# Interface edits in a nanobody designed against an autotransporter domain-containing protein

Target sequence: MQKGKFDLSPYARYDISHIKMKATDTLTNSESSTDEALAIGADFNYISDYKGGELTRFVNLEYKSDIRRDGTDYISKNAEQEVTMKLGMDYQVKDTSISVNYERVQATNNKAHSNGIEGSLRWKF

Starting nanobody sequence: EVQLVESGGGVVQPGGSLRLSCVASRIHFSLNIMAWYRQTPGNQRDWLATILRSGGTNYADSVKGRFTVSRDNAKNTVYLQMNSLRPEDTALYYCRDKFHSYWGQGTLVTVSS

Structure prediction before any mutation:
């Protein structure tokens, strides 16, 4: 029986995003903003051997809340909050790899959301 | 956007050792499931080893017992210790974050007498 092929990794993350808008014909001055957010989440990862290759499966759940948004006078109760779910797989055997993942980001304080699907295939000719 | 940066490659004699490192270019990006690959000219990338965030590992048969993958999560760095190197290990070595699907640009290892 294989051991150590599975983990559950809780985490916390602090995000800082700094955006600088340069002066243009429609803007008379450069503008900048700084956004800060705190995220908590967990990764569930499982790797296994399958038909001579490595199969990786993963799930992520993350909650992210804005702490600070430049350019707003809103109190903290108006901060935006998001839940992210990501799941996917990766299979690697000798000359070939295939991966597919799906991500959904859902705002908890409104109906805004995004979905994304990403895949790749590597192959030797 | 995140860039992975490999380092530690170089020229070494057969039987020698090297330790490769892989870091993210952003200090706020946390490496997840990490893997090492290598590529020789005219060939595709071969998988070598995988390490979970918690430290669980898996190795290709071709390197088992000679290569060791490890990580230091406080430094957000993944390592590949390569021992008993052979000329066949000459390749461009890549790290990859399998969770985020990011690749590095590679570091060259040359094993020759």
């Amino acid at each position: 029986m294989q051991k150590g092929k599975f983990d559950l990794s809780p985490y916390a993350r602090y995000d800082i995003s700094h955006i600088k808008m340069k002066a243009t014909d429609t803007l008379t001055n450069s503008e900048s903003s700084t956004d800060e957010a705190l995220a908590i989440g967990a990764d569930f990862n499982y790797i296994s051997d399958y038909k001579g290759g490595e199969l990786t499966r993963f799930v992520n759940l993350e909650y992210k809340s804005d702490i600070r948004r430049d350019g707003t006078d809103y109190i903290s109760k108006n901060a935006e909050q998001e839940v992210t779910m990501k799941l996917g797989m990766d299979y690697q055997v000798k000359d070939t790899s295939i991966s597919v993942n799906y991500e959904r980001v859902q705002a908890t304080n409104n109906k805004a959301h995004s979905n994304g699907i990403e895949g790749s295939l590597r192959w030797k000719f | 956007e995140v860039q992975l940066v490999e380092s530690g490659g170089g020229v070494v004699q057969p039987g020698g050792s090297l330790r490769l490192s892989c870091v993210a270019s952003r200090i706020h990006f946390s490496l997840n499931i990490m893997a090492w690959y290598r590529q020789t000219p005219g060939n595709q990338r071969d998988w070598l080893a995988t390490i979970l965030r918690s430290g669980g590992t898996n190795y290709a048969d071709s390197v088992k017992g000679r290569f060791t993958v490890s990580r230091d999560n406080a430094k957000n760095t993944v390592y590949l210790q390569m021992n008993s190197l052979r000329p066949e290990d000459t390749a461009l070595y890549y790290c990859r974050d399998k969770f985020h699907s990011y690749w590095g640009q590679g570091t060259l290892v040359t094993v020759s007498s």

The target was an autotransporter domain-containing protein from an uncultured Gammaproteobacteria bacterium. The site lay mostly on strands, where acidic residues (Asp7, Asp43, Asp49, Glu54, Asp90) mixed with lysines and the hydrophobic Ile47 and Phe58. The 113-residue nanobody met it with its three complementarity-determining regions (CDRs) and part of its framework.

All structures and binding effects were computed rather than measured. Each mutant was made from and compared with the current lead, the best design up to that point. Numbering is sequential along each chain and follows no antibody scheme.

## N58E

N58E lowered the predicted affinity relative to the starting design. In CDR2, binder Asn58 had hydrogen-bonded to target Asp49 and Glu54. The mutant could not be placed reliably, but glutamate probably suited this spot poorly because it replaced a hydrogen-bond donor with a negative charge beside the target's carboxylates.

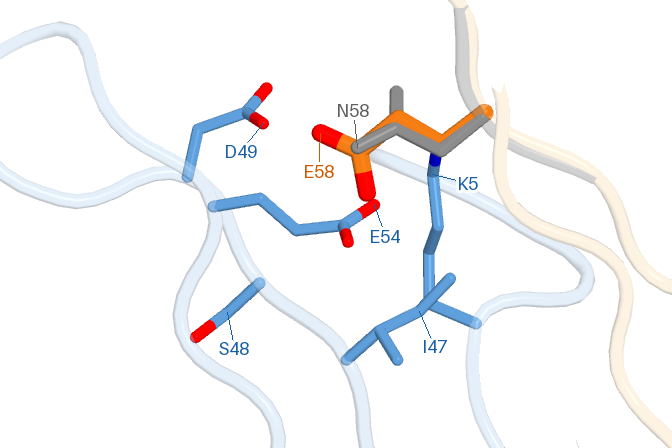
N58E is overlaid on the earlier design's pose near target Asp49 and Glu54, with the old side chain gray, the new one orange and target residues blue. These views use one predicted model apiece and draw its polar contacts as dashes; the discussion ignores those that don't recur across predictions.

## N58H

Against the current lead, N58H was predicted to make a poorer binder. No dependable binding geometry emerged. Histidine can donate hydrogen bonds, so the result suggested that asparagine's size and shape also mattered for reaching target Asp49 and Glu54.

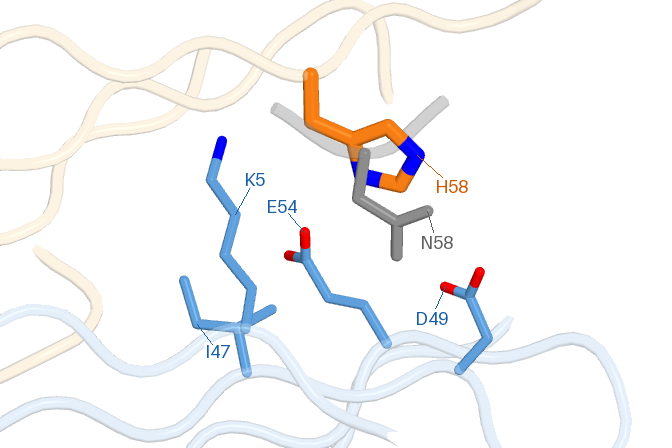
N58H is shown with target Lys5, Ile47, Asp49 and Glu54.

## R96T

With R96T, the nanobody was predicted to bind more loosely than the current lead. Binder Arg96, in CDR3, had formed a salt bridge with target Asp90. The mutant's contacts were uncertain, but short, neutral threonine cannot supply that charge pairing, which plausibly explained the decline.

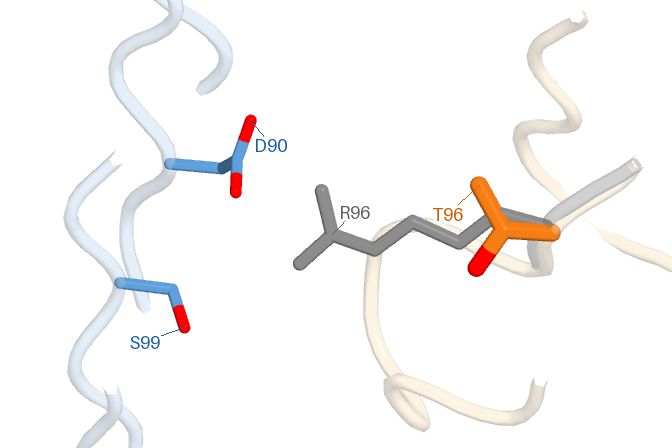
R96T is overlaid on the earlier pose beside target Asp90 and Ser99.

## N32I/I33V/K98A

The binder with N32I/I33V/K98A was a weaker predicted hit than the current lead. In CDR1, Asn32 had hydrogen-bonded to target Asp43 and Asn45, while Ile33 rested against target Asn45, Thr56 and Phe58. CDR3 Lys98 had formed salt bridges with target Glu54 and Asp90. The edits removed polar groups and trimmed packing surface, but without a reliable pose the loss could not be traced to any one of them.

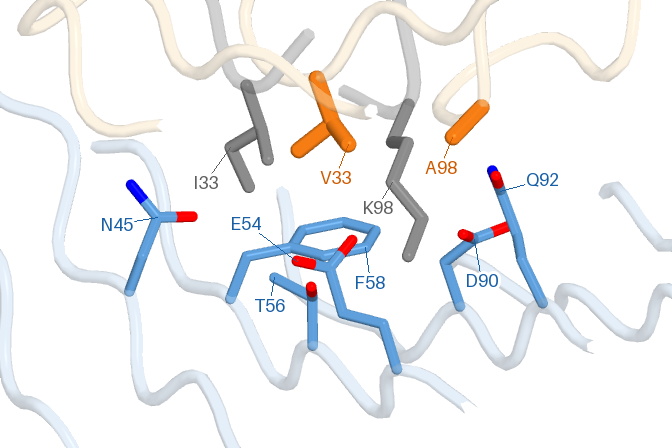
K98A and I33V are shown with target Asn45, Glu54, Thr56, Phe58 and Asp90.

## I33T/N58R/K98D

Relative to the current lead, I33T/N58R/K98D weakened the modelled interaction. The mutant's placement was unresolved. Binder Asp98 may have been repelled by target Glu54 and Asp90, although the mutant also made position 33 more polar and gave up Asn58, whose replacement alone had been unfavorable.

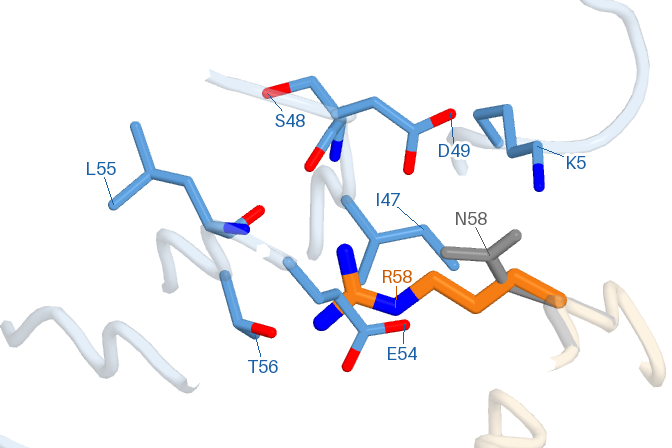
N58R is overlaid on the earlier pose near target Ile47, Asp49 and Glu54.

## L52T

For the binder carrying L52T, predicted association was favored over the current lead. CDR2 Leu52 had lain against target Lys5, Phe6, Asp7 and Ile47. Thr52 kept the contact with Asp7 and added a hydrogen bond to it, suggesting that a small hydroxyl side chain suited this acidic spot. Nearby, binder Arg53 gained contact with target Tyr11, and the backbone of binder Ser54 bonded to target Ser9. L52T was carried forward.

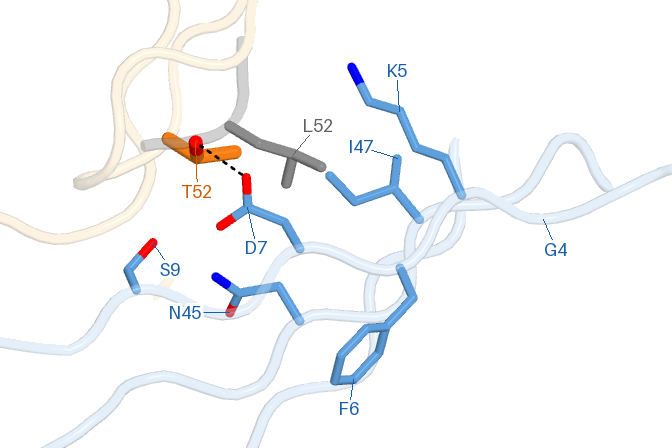
L52T is shown with target Lys5, Phe6, Asp7, Ser9 and Ile47.

## T52Y/R53K/G56L

T52Y/R53K/G56L sharply lowered predicted affinity relative to the new lead. These CDR2 edits replaced the threonine bonded to target Asp7, the arginine paired with target Asp43, and a glycine that only grazed target Lys5 and Asp7. No trustworthy pose resulted. Crowding by tyrosine and leucine was one possible cause, and loss of arginine's broad guanidinium group another.

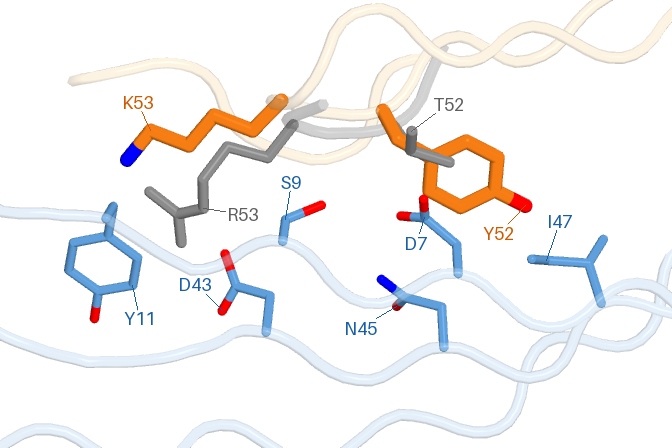
T52Y and R53K are shown with target Asp7, Ser9, Tyr11 and Asp43.

## R53T/R96L/S101D

Against the current lead, R53T/R96L/S101D was predicted to give a far poorer binder. Binder Arg53 and Arg96 had paired with target Asp43 and Asp90, respectively, and CDR3 Ser101 had hydrogen-bonded to target Ser120. The new contacts could not be established. Removing both arginines while adding an acid probably spoiled the charge match with the site.

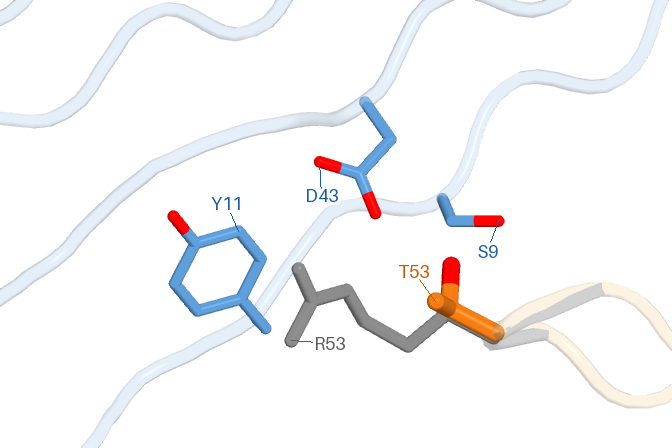
R53T is overlaid on the earlier pose beside target Ser9, Tyr11 and Asp43.

## S30N/T50Y/K98S

With S30N/T50Y/K98S, binding was expected to be much looser than for the current lead. CDR1 Ser30 and CDR2 Thr50 had only brushed target Arg13 and Glu54, respectively, whereas binder Lys98 had engaged target Glu54, Thr56 and Asp90. The complex was poorly defined. Serine may have been too short to fill the lysine's place, or tyrosine too large beside target Glu54.

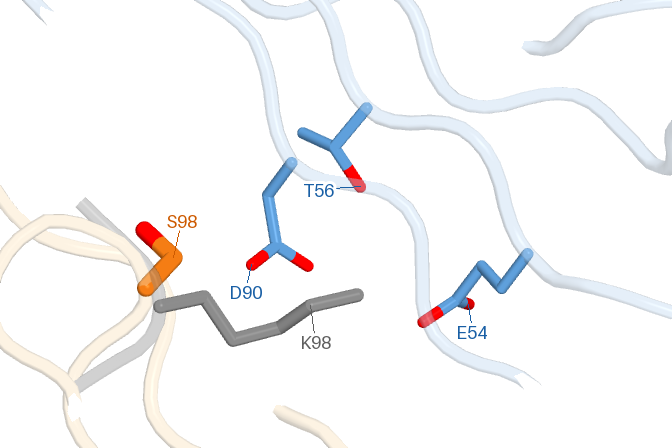
K98S is overlaid on the earlier pose beside target Glu54, Thr56 and Asp90.

## G56T/F99M/H100Y

The binder with G56T/F99M/H100Y was a far stronger predicted hit than the current lead. Where glycine had scarcely reached the target, binder Thr56 settled against target Lys5 and Asp7 and hydrogen-bonded to the latter. In CDR3, flexible Met99 kept phenylalanine's contacts with target Phe58, Asn60 and Lys86 and also reached Asp43. Binder Tyr100 leaned on target Lys86, which histidine had only skimmed. Each edit plausibly improved the fit, but none was tested alone. All three were carried forward.

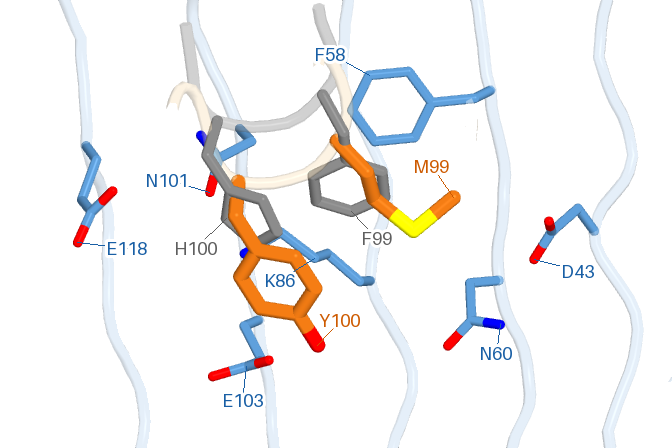
F99M and H100Y are shown with target Asp43, Phe58, Asn60 and Lys86.

## H28Y

Relative to the current lead, H28Y left the computed interaction about as strong. CDR1 His28 had contacted target Asp15 and Ile16 and bonded to the Ile16 backbone, whereas Tyr28 made only glancing contact with target Arg13 and Asp15. The histidine's contacts therefore seemed to contribute little. The edit was not retained.

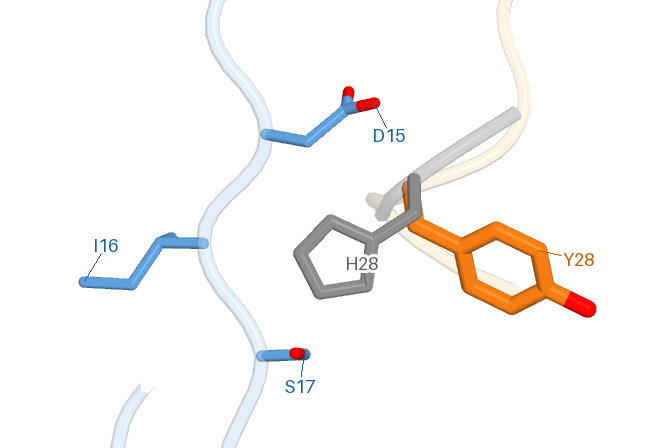
H28Y is shown with target Asp15, Ile16 and Ser17.

## H28R/T57W/K98S

For the binder carrying H28R/T57W/K98S, predicted association was strongly disfavored relative to the current lead. No credible pose was found. Besides replacing His28, the mutant put bulky tryptophan at CDR2 position 57, whose backbone had bonded to target Lys5, and removed the lysine paired with target Glu54 and Asp90. Serine at binder position 98 again accompanied a large loss, though its own share remained unknown.

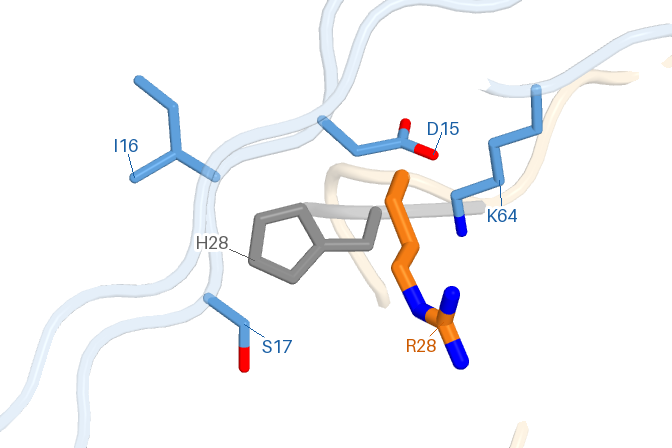
H28R is shown with target Asp15, Ile16, Ser17 and Lys64.

## F29Y/N32S/I33L

F29Y/N32S/I33L raised predicted affinity above that of the current lead. In that lead, CDR1 Phe29 and Asn32 had no persistent target contact, and their replacements only lightly touched target Arg13 and Asp43, respectively. Binder Leu33 nestled against target Asn45 and Phe58, whereas Ile33 had met target Ile47. Leucine's different branching may have improved the packing, although its effect was not isolated. All three edits were carried forward.

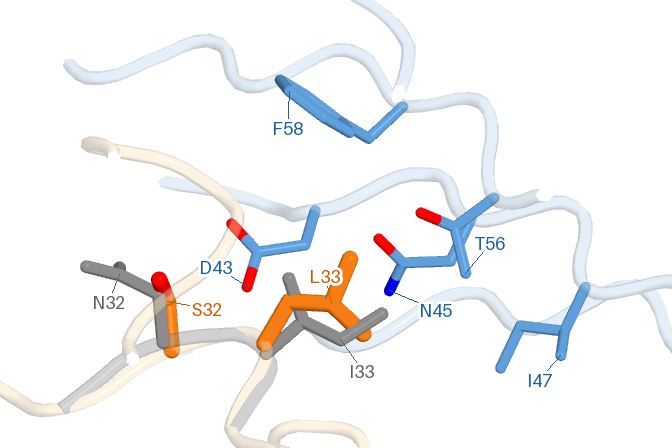
I33L and N32S are shown with target Asp43, Asn45, Ile47 and Phe58.

## H28G/K98I/S101D

Against the current lead, H28G/K98I/S101D was predicted to leave binding essentially unchanged. Binder Gly28 traded histidine's contacts for a backbone hydrogen bond to target Arg13, and Asp101 lost serine's faint contacts. Binder Ile98 gave up the salt bridges to target Glu54 and Asp90 but still lay against Asp90. A positive charge at position 98 was thus dispensable in this combination, perhaps because isoleucine kept enough bulk. The lead was unchanged.

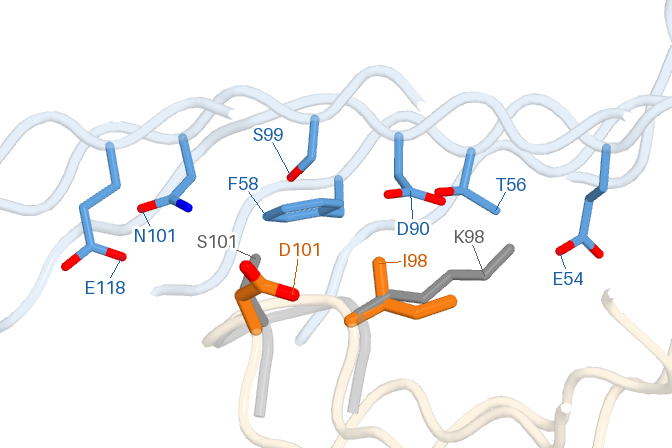
K98I and S101D are shown with target Glu54, Asp90, Ser99 and Asn101.

## R53F/M99F/S101R

With R53F/M99F/S101R, the nanobody was predicted to bind far more loosely than the current lead. Binder Phe53 preserved contact with target Ser9 and Tyr11 but lost the salt bridge to Asp43. Binder Phe99 reached target Asn101 but lacked methionine's contacts with Asp43 and Asn60. A new salt bridge between binder Arg101 and target Glu118 apparently did not compensate.

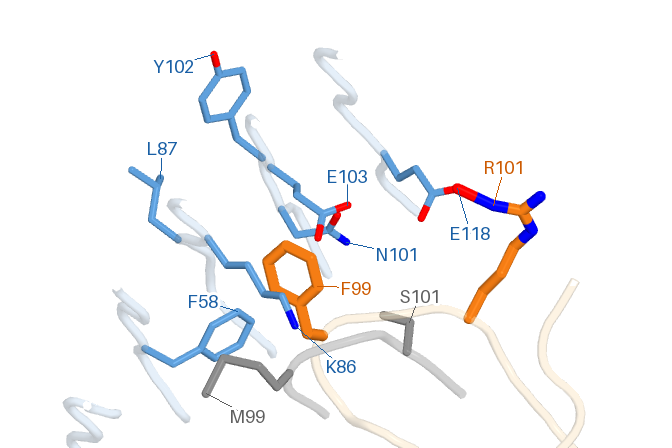
M99F and S101R are shown with target Phe58, Lys86, Asn101 and Glu118.

## H28R/R53N/S101T

The binder with H28R/R53N/S101T was a weaker computed hit than the current lead. Binder Asn53 hardly reached target Ser9, Tyr11 and Asp43, all of which arginine had engaged. Binder Arg28 lost histidine's hydrogen bonds and came near the positive charge of target Lys64. Either change could have outweighed the new contact between binder Thr101 and target Glu118.

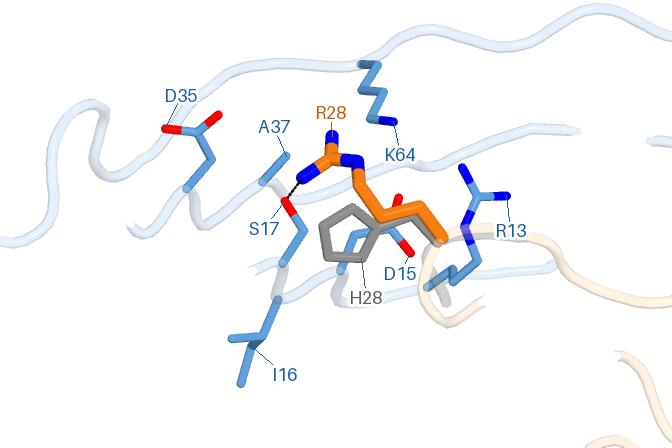
H28R is shown with target Arg13, Asp15, Ser17 and Lys64.

## T50N/T52H/N58D

Relative to the current lead, T50N/T52H/N58D made the predicted interaction weaker. CDR2 lost hydrogen bonds from Thr50 to target Glu54, from Thr52 to target Asp7, and from Asn58 to target Asp49 and Glu54. Instead, binder His52 bonded to target Asn45 and binder Asp58 paired with target Lys5. These new partners seemed a poor exchange for the target's carboxylates.

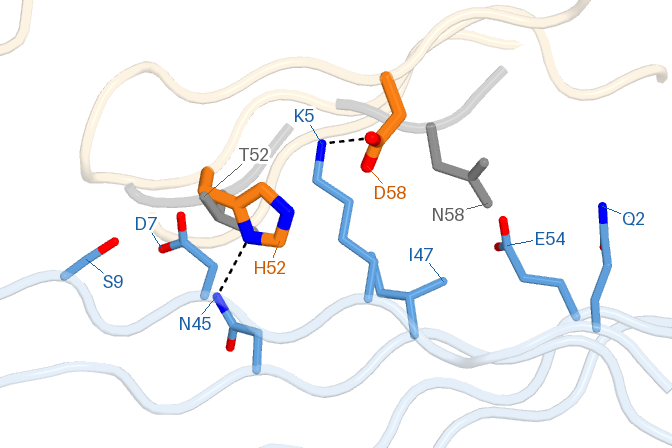
T52H and N58D are shown with target Lys5, Asp7, Asn45 and Glu54.

## R53L/M99L/Y100F

For the binder carrying R53L/M99L/Y100F, modelled association was disfavored relative to the current lead. Most packing survived, including that of binder position 100 against target Lys86. However, binder Leu53 could not form the salt bridge to target Asp43, and binder Leu99 no longer reached that residue. Disengagement from Asp43 was a plausible cause.

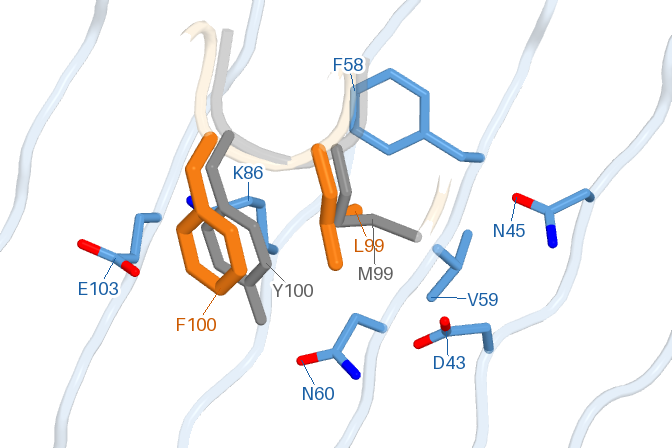
M99L and Y100F are shown with target Asp43, Phe58, Asn60 and Lys86.

## H28G

H28G alone neither appreciably raised nor lowered predicted affinity relative to the current lead. A backbone hydrogen bond to target Arg13 replaced histidine's contacts with target Asp15, Ile16 and Ser17. Like H28Y, this suggested a tolerant position, and the edit was not kept.

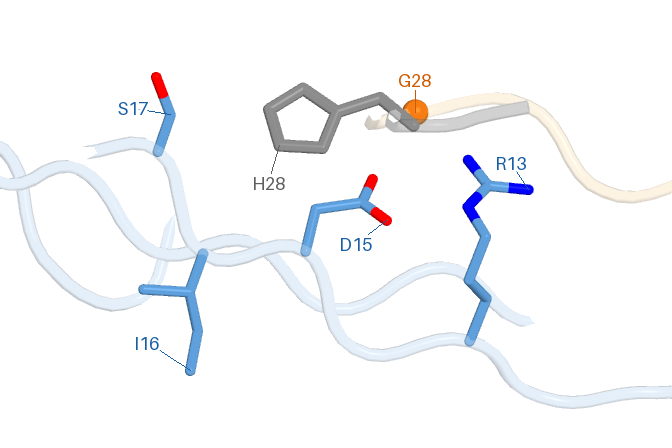
H28G is shown with target Arg13, Asp15, Ile16 and Ser17.

## The final design and what the predictions favored

The best design carried F29Y/N32S/I33L/L52T/G56T/F99M/H100Y. It was predicted to bind far better than the starting nanobody, with moderate confidence in the modelled interface.

Final sequence: EVQLVESGGGVVQPGGSLRLSCVASRIHYSLSLMAWYRQTPGNQRDWLATITRSGTTNYADSVKGRFTVSRDNAKNTVYLQMNSLRPEDTALYYCRDKMYSYWGQGTLVTVSS

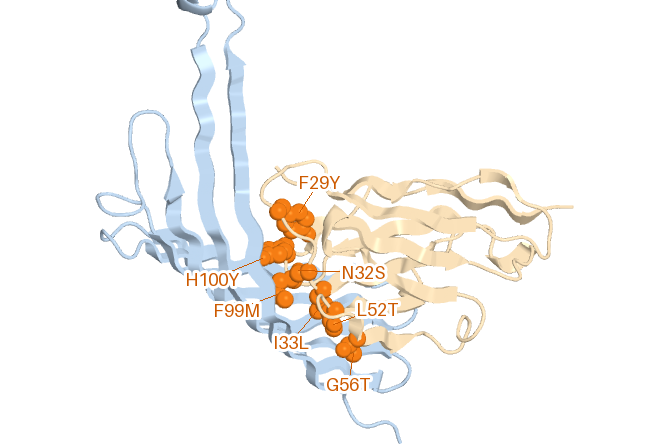
The whole final complex is shown with the target pale blue, the binder pale orange and the side chains that differ from the start as orange spheres.

The predictions favored a CDR2 that offered compact, neutral hydrogen-bond donors to the target's acids: Thr52 and Thr56 for target Asp7, Thr50 for target Glu54, and Asn58 for target Asp49 and Glu54. They also favored arginines at binder positions 53 and 96, paired with target Asp43 and Asp90. Single edits supported the choices at positions 52, 58 and 96, while the others rested on combined edits.

Around target Phe58 and Lys86, the preferred packing came from binder Leu33, a flexible Met99 and an aromatic Tyr100. Binder position 98 appeared to want a sizeable side chain, since lysine or, in one combination, isoleucine served, whereas mutants with alanine, serine or aspartate fared worse. Position 28 accepted histidine, tyrosine or glycine.

The predictions argued against replacing binder Asn58, removing the arginine at 53 or 96, or putting bulky side chains in place of the CDR2 threonines, although that last change was tested only alongside other edits. New salt bridges elsewhere did not rescue mutants that had given up these central contacts.